Researcher: The target is a ParB/Sulfiredoxin domain-containing protein from Gammaproteobacteria, possibly a single domain of it, and the binder is a nanobody.

Target sequence: MYRLELINTDVIQVTEEHIQERVNWLEDKIKKEELWRVPLLLECNTFAIMDGHHRYEVAKRLGLKRVPAILLSYNSKNVQVTSWRNEFIINKDIVLEYISQKKMFPHKTTKHLITPYPKEIEIPLSFLY

Starting nanobody: DVQLVESGGGLVQAGGSLRLSCAASGFTLSDYSMYWGRQAPGKGREWVSGILKNGLIIAYASSVKGRFTISRDNAKNTLYLQMNNLKPEDTALYYCAKLISSGTANFYWGQGTQVTVSS

A model of the two together, with the target as the first chain:
Amino acid sequence: MYRLELINTDVIQVTEEHIQERVNWLEDKIKKEELWRVPLLLECNTFAIMDGHHRYEVAKRLGLKRVPAILLSYNSKNVQVTSWRNEFIINKDIVLEYISQKKMFPHKTTKHLITPYPKEIEIPLSFLY
Amino acid sequence: DVQLVESGGGLVQAGGSLRLSCAASGFTLSDYSMYWGRQAPGKGREWVSGILKNGLIIAYASSVKGRFTISRDNAKNTLYLQMNNLKPEDTALYYCAKLISSGTANFYWGQGTQVTVSS
């Protein structure tokens, strides 16, 4: 159902701030395992991140040229978005507006529900350099 | 006993085609992610292509994209690499590899099959 692609790290648009401690932990895990297990979920036209901001930061830290990703459309019934936070109203239109304006949300703001959720992958890290 | 036995290599002229096979025994091939790698003379081993246990093709090296196709036949427990429009720089010892477990990037490697592309 989902198509996995290797996407150039340089074309990916960050949409939400990350948590430094989570990035540190994730970097250590990925370096130890030397496997990429969870694809990023990206908007298909802009490559804006729907899910995977911490993994993307790890990819930058490791100097990876490509990341495994699944390209999705907000127009798809597979994609729903809501808010982690009471103070923010989040829907598809608001997220798309932020993407177009190159604006970022605070960390843990947008909650993307992807149905079905993609299965884990096993890509050797060396494929991604 | 896990075994990976590659075959189908040989000498071929540039522009030609070869189909490599990797016969797997001691495990069910479709339960694991499988890969092709190669090692050219005087160079380190590099990844060529991979296929996930669910059949999803995960990567091709940029140098072979559009020319090589990974596939498998679960009934024959065999992995394949179809190589088209071969170039002299494709000359290498080709290995198939099985991920030992989902824990870390550790692999069983076959003995390899030699591919030599003449100009």

What does the site look like?

Modeller: It spans the target's N-terminus, the stretch from Lys32 to Arg37, and another from Glu120 to Phe127, mixing charged and hydrophobic side chains. Numbering runs sequentially along each chain, without an antibody scheme. All structures and binding outcomes here are computed, not measured.

Researcher: Each step edits the current lead, the best nanobody so far. Give me a call on glycine 103 to tyrosine: keep, cut, or indifferent?

Modeller: Indifferent; predicted binding is about flat, so glycine stays. This CDR3 position hydrogen-bonds to target Arg37 through its backbone, which either residue can supply.

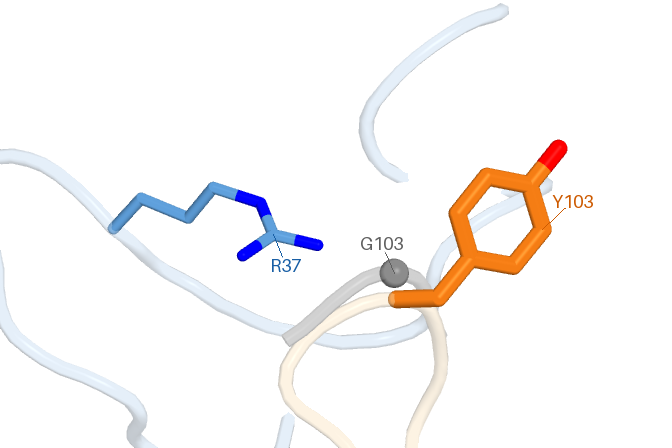
Glycine 103 to tyrosine beside target Arg37, with the old residue gray, the new one orange and the target blue. In every panel, a dashed line is a polar contact in that particular model; the discussion ignores those that don't recur across predictions.

Researcher: Do alanine 59 to valine and threonine 104 to glutamine help or hurt?

Modeller: They help predicted binding greatly, and this becomes the current lead. In CDR2, Ala59 touched target Leu6, whereas the larger valine meets the hydrophobic Ile123 and Phe127. In CDR3, Gln104 retains contact with target Glu33 and adds a hydrogen bond to the Lys32 backbone. Either edit could contribute.

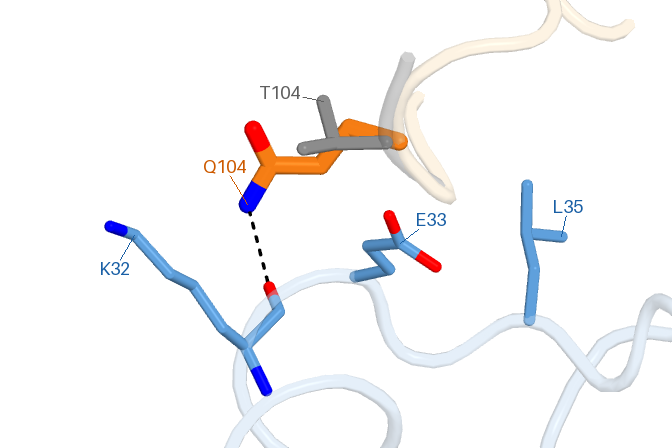
Threonine 104 to glutamine, with target Lys32, Glu33 and Leu35.

Researcher: For serine 102 to aspartate, which way does binding move?

Modeller: Upward in the prediction, so aspartate is carried forward. The contacts don't explain it. This CDR3 position gives up hydrogen bonds to target Arg37 and Glu122, and binder Lys53 loses a salt bridge to Glu122. New packing of binder Ser33 against target Glu122, and binder Tyr35 against target Phe127, may compensate.

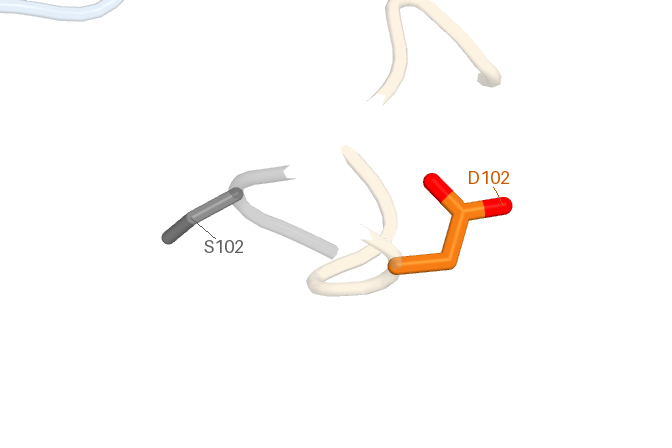
Serine 102 to aspartate, with the old binder overlaid on the new pose and no target residue near enough to draw.

Researcher: With lysine 53 to glutamine and glycine 103 to tyrosine, would binding suffer?

Modeller: Yes, predicted binding suffers badly, and neither is kept. In CDR2, Gln53 trades lysine's faint contact with target Glu122 for a hydrogen bond to the Glu120 backbone, while Tyr103 preserves the bond to target Arg37. However, binder Leu99 leaves target Leu35, and binder Asp102 approaches target Glu122, where like charges may repel.

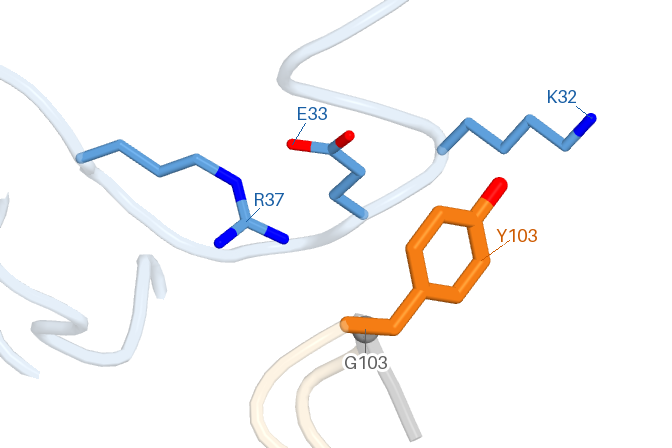
Glycine 103 to tyrosine, with target Lys32, Glu33 and Arg37.

Researcher: Is it favourable to combine glycine 50 to alanine, leucine 56 to lysine, glycine 103 to asparagine and phenylalanine 107 to tryptophan?

Modeller: No, it is predicted to be unfavourable, so the current lead stands. Ala50 settles against target Phe127, but Lys56 loses leucine's contact with target Met1, Asn103 loses the bond to target Arg37, and Trp107 exchanges target Pro124 for Leu35. The blame can't be divided among them.

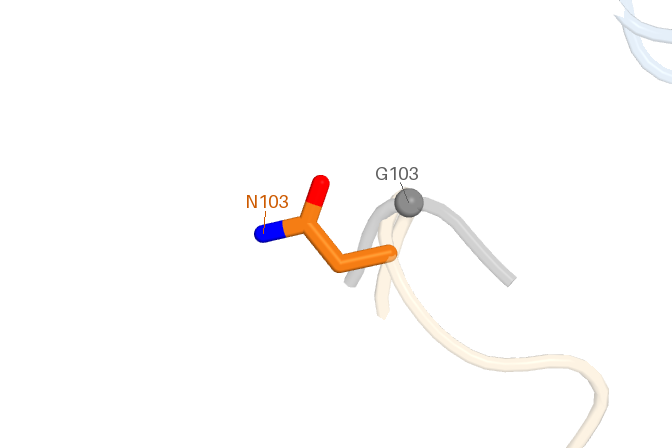
Glycine 103 to asparagine, with the old binder overlaid on the new pose and no target residue within drawing range.

Researcher: Your call on alanine 105 to glycine: keep, cut, or indifferent?

Modeller: Cut; modelled binding worsens sharply. Ala105 in CDR3 forms a backbone-to-backbone hydrogen bond with target Glu33 and nestles against Glu34 and Leu35. Glycine only grazes that stretch, and binder Trp47 also loses target Ser126. Removing the methyl group probably costs packing and loosens the loop.

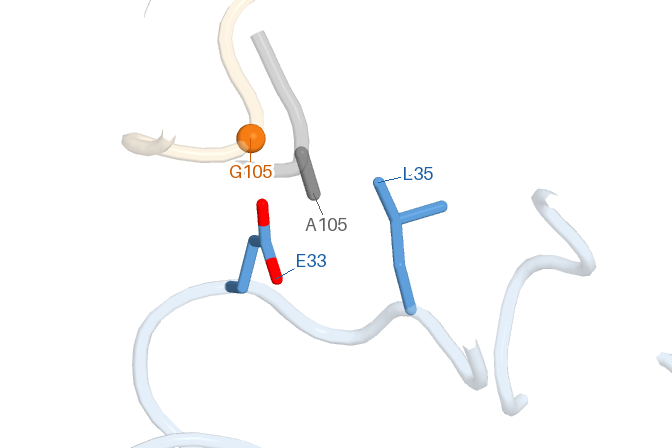
Alanine 105 to glycine near target Glu33 and Leu35, with the old binder overlaid on the new pose.

Researcher: Does lysine 53 to asparagine help or hurt?

Modeller: It hurts considerably in the prediction, so lysine stays. Lysine only brushed target Glu122, but with asparagine contacting target Leu4, the nanobody sits differently. Binder Trp47 loses target Ser126, and binder Lys65 nears the similarly charged target Arg66. A positive charge at position 53 may help orient the binder beside the acidic Glu122.

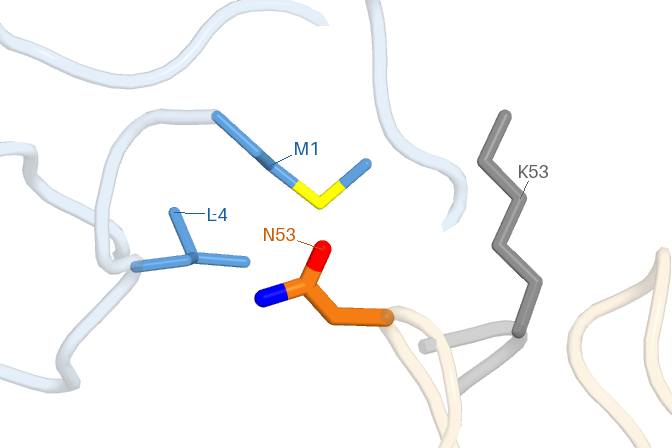
Lysine 53 to asparagine near target Met1 and Leu4, with the old binder overlaid on the new pose.

Researcher: Which direction does binding take with leucine 52 to valine and valine 59 to phenylalanine?

Modeller: Downward, as computed, and both are dropped. The shorter Val52 keeps target Ile121 but loses Ile123. Phe59 meets target Leu4, Ile123 and Phe127, as valine does in the current lead, while binder Tyr35 loses its contact with Phe127. The ring may crowd that patch, though the shortening at 52 could matter as much.

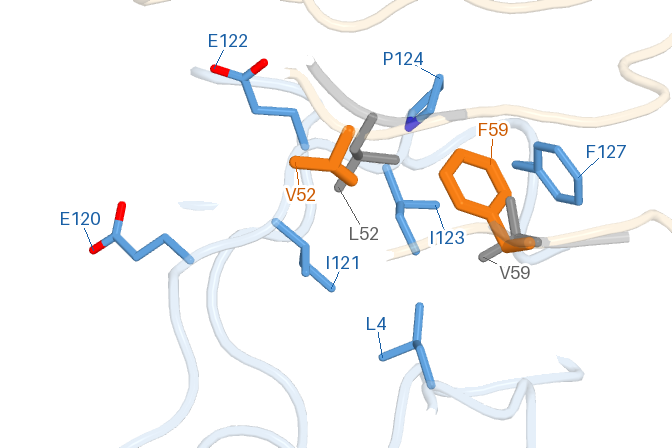
Valine 59 to phenylalanine and leucine 52 to valine, with target residues including Leu4, Ile121, Ile123 and Phe127.

Researcher: Would binding suffer from lysine 53 to histidine, valine 59 to methionine, leucine 99 to tyrosine and glycine 103 to glutamate?

Modeller: Yes, it is expected to, so none is adopted. His53 and Glu103 make no lasting contact, Met59 swaps target Leu4 for Leu6, and Tyr99 trades packing against target Leu35 for a hydrogen bond to Arg37. The nanobody shifts much as it did with Asn53, so losing lysine may contribute.

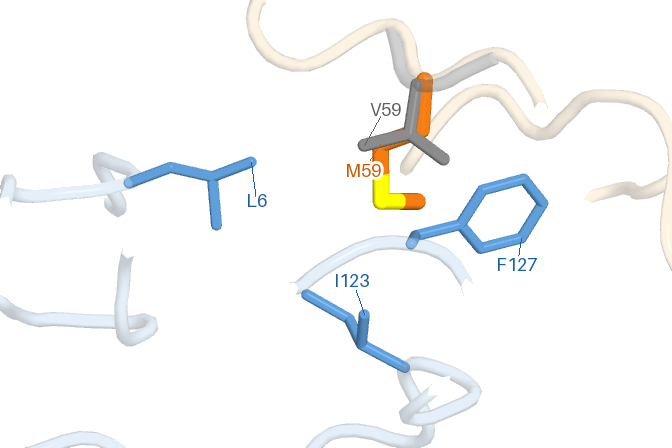
Valine 59 to methionine near target Leu6, Ile123 and Phe127, with the old binder overlaid on the new pose.

Researcher: Are valine 59 to alanine and glutamine 104 to serine favourable together?

Modeller: No, they are strongly unfavourable in the prediction, and the current lead remains. Ala59 no longer reaches target Ile123 or Phe127, while position 104 has only glancing contacts before and after. Lost hydrophobic packing seems the likelier cause, although it isn't isolated.

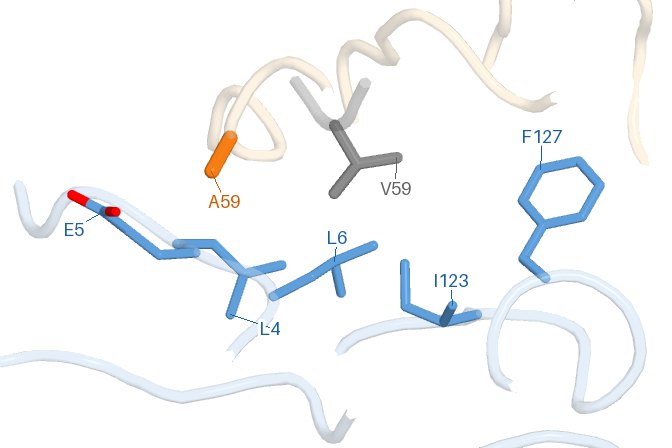
Valine 59 to alanine, with target Leu4, Glu5, Leu6, Ile123 and Phe127.

Researcher: Keep, cut, or indifferent for tyrosine 35 to methionine?

Modeller: Cut; predicted binding is far worse. Tyr35 in CDR1 hydrogen-bonds to the backbone of target Glu122 and lies against Pro124 and Phe127. Methionine lacks both hydroxyl and ring, a plausible cause, but the variant can't be placed reliably enough to read its contacts.

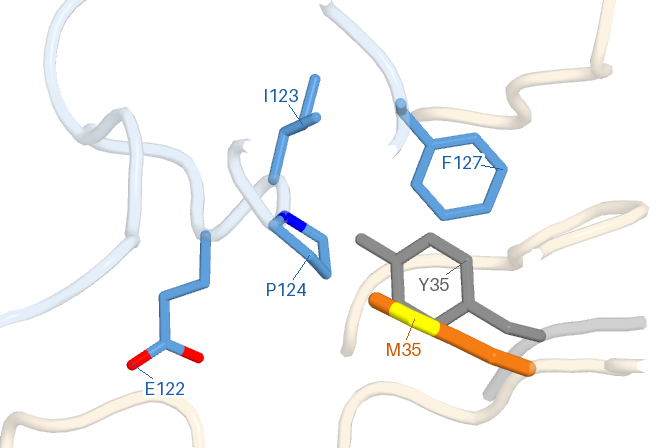
Tyrosine 35 to methionine, with target Glu122, Ile123, Pro124 and Phe127.

Researcher: Does alanine 105 to isoleucine help or hurt?

Modeller: It hurts predicted binding severely, so alanine stays. No dependable arrangement of the complex emerges. I infer that isoleucine is too bulky where the binder's backbone must approach target Glu33. Since glycine also fares badly, the size tolerance looks narrow.

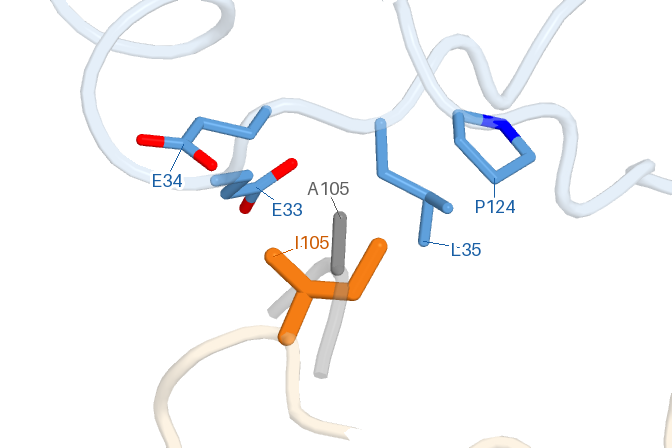
Alanine 105 to isoleucine, with target Glu33, Glu34, Leu35 and Pro124.

Researcher: Which way does binding go with isoleucine 57 to glutamine, isoleucine 100 to glutamate, aspartate 102 to serine and glycine 103 to leucine?

Modeller: Upward; predicted binding improves, and all four enter the current lead. Ser102 regains its hydrogen bonds to target Arg37 and Glu122, and Leu103 keeps the backbone bond to Arg37. Gln57 gives up packing against target Leu4, position 100 still has no stable contact, and binder Val59 picks up target Leu6. Serine is tempting to credit, but replacing it alone helped earlier, so the gain belongs to the combination.

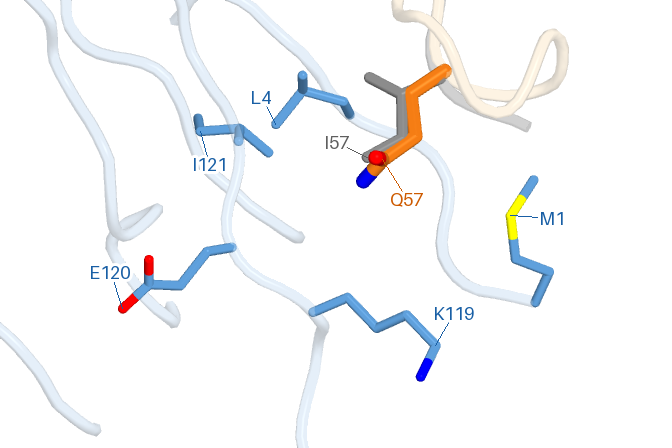
Isoleucine 57 to glutamine, with target Met1, Leu4, Lys119, Glu120 and Ile121.

Researcher: Would binding suffer with leucine 56 to glycine, valine 59 to alanine, glutamine 104 to serine and alanine 105 to glycine?

Modeller: Yes, heavily, by the prediction, and all are discarded. Each edit shrinks a side chain. Gly56 merely skims target Met1, Ala59 retains only target Leu4, and Gly105 loses the backbone bond to target Glu33. Position 104 stays peripheral. The losses at 59 and 105 echo earlier steps.

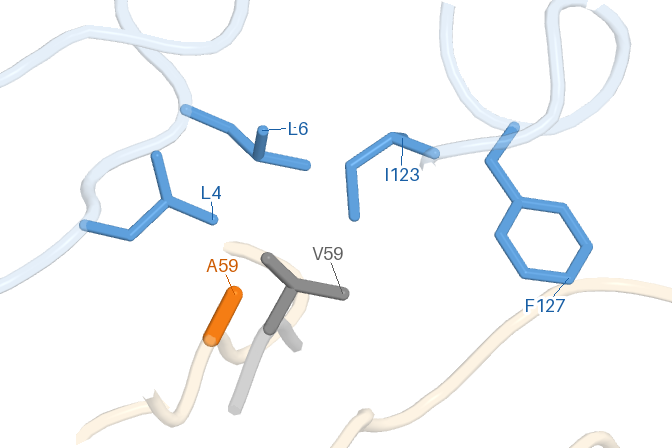
Valine 59 to alanine, with target Leu4, Leu6, Ile123 and Phe127.

Researcher: Is serine 102 to glycine with glutamine 104 to threonine a favourable change?

Modeller: It is about neutral as modelled, so the current lead holds. Gly102 loses serine's hydrogen bonds, while Thr104 rests against target Glu33, which glutamine only grazed. The effects may cancel, or both may be small.

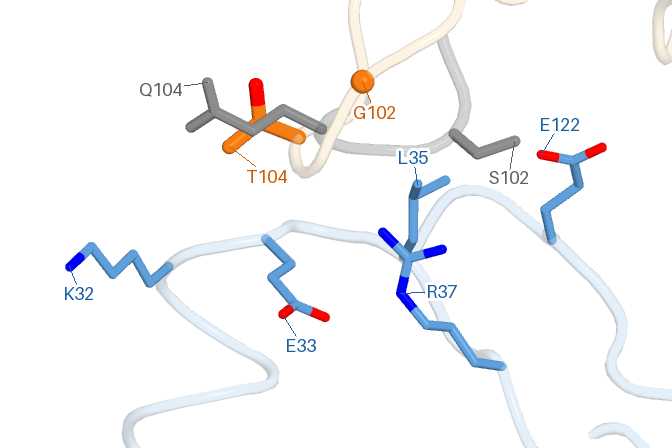
Glutamine 104 to threonine and serine 102 to glycine, with target Lys32, Glu33, Leu35, Arg37 and Glu122.

Researcher: Give me a call on glycine 50 to methionine, lysine 53 to arginine, valine 59 to glutamine and leucine 103 to tyrosine.

Modeller: Cut; computed binding falls steeply. Without a trustworthy placement, the new contacts are unknown. Methionine may crowd target Phe127, and glutamine brings a polar amide to valine's hydrophobic patch, but no single edit can be blamed.

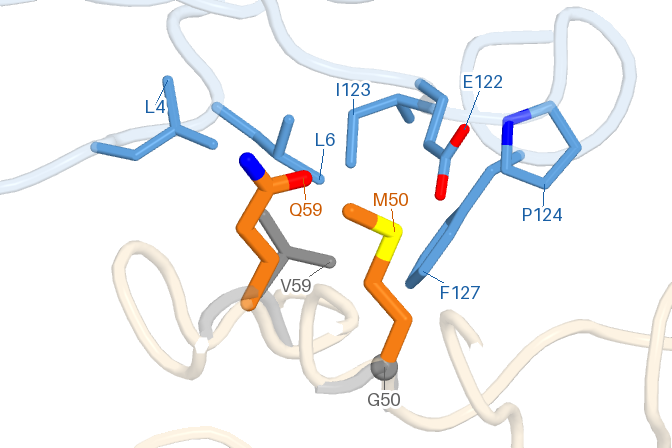
Valine 59 to glutamine and glycine 50 to methionine, overlaid on the earlier design's pose near target residues including Leu4, Leu6, Ile123 and Phe127.

Researcher: Which design is best overall?

Modeller: The current lead, which carries isoleucine 57 to glutamine, alanine 59 to valine, isoleucine 100 to glutamate, glycine 103 to leucine and threonine 104 to glutamine. It is predicted to bind far better than the start, with a confidently modelled interface.

Final sequence: DVQLVESGGGLVQAGGSLRLSCAASGFTLSDYSMYWGRQAPGKGREWVSGILKNGLQIVYASSVKGRFTISRDNAKNTLYLQMNNLKPEDTALYYCAKLESSLQANFYWGQGTQVTVSS

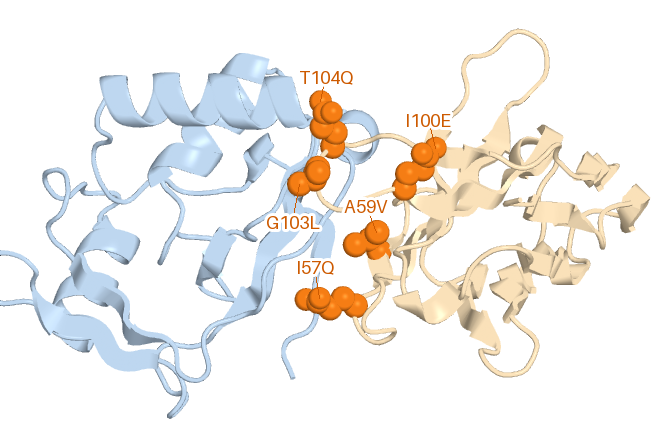
The whole final complex, with the target pale blue, the binder pale orange and the side chains that differ from the start as orange spheres.

Researcher: What does this target want from a binder?

Modeller: The predictions favour aromatic residues around target Pro124 and Phe127, supplied by binder Tyr35, Trp47 and Phe107, with Tyr35 also bonding to the target backbone. They favour medium aliphatic side chains nearby: Val59 against target Leu4, Leu6, Ile123 and Phe127, Leu52 against target Ile121 and Ile123, and Leu99 against target Leu35. Those aliphatic preferences rest on combined edits. Single edits support alanine at 105, close against the target's Glu33 to Leu35 stretch, and lysine at 53, near target Glu122.

Binder positions 102 to 104 appear more tolerant, perhaps because their bonds to target Arg37 use the backbone. The predictions argue against shrinking or enlarging Ala105, removing the Tyr35 ring and hydroxyl, or neutralising Lys53, and less certainly against making position 59 smaller, bulkier or polar.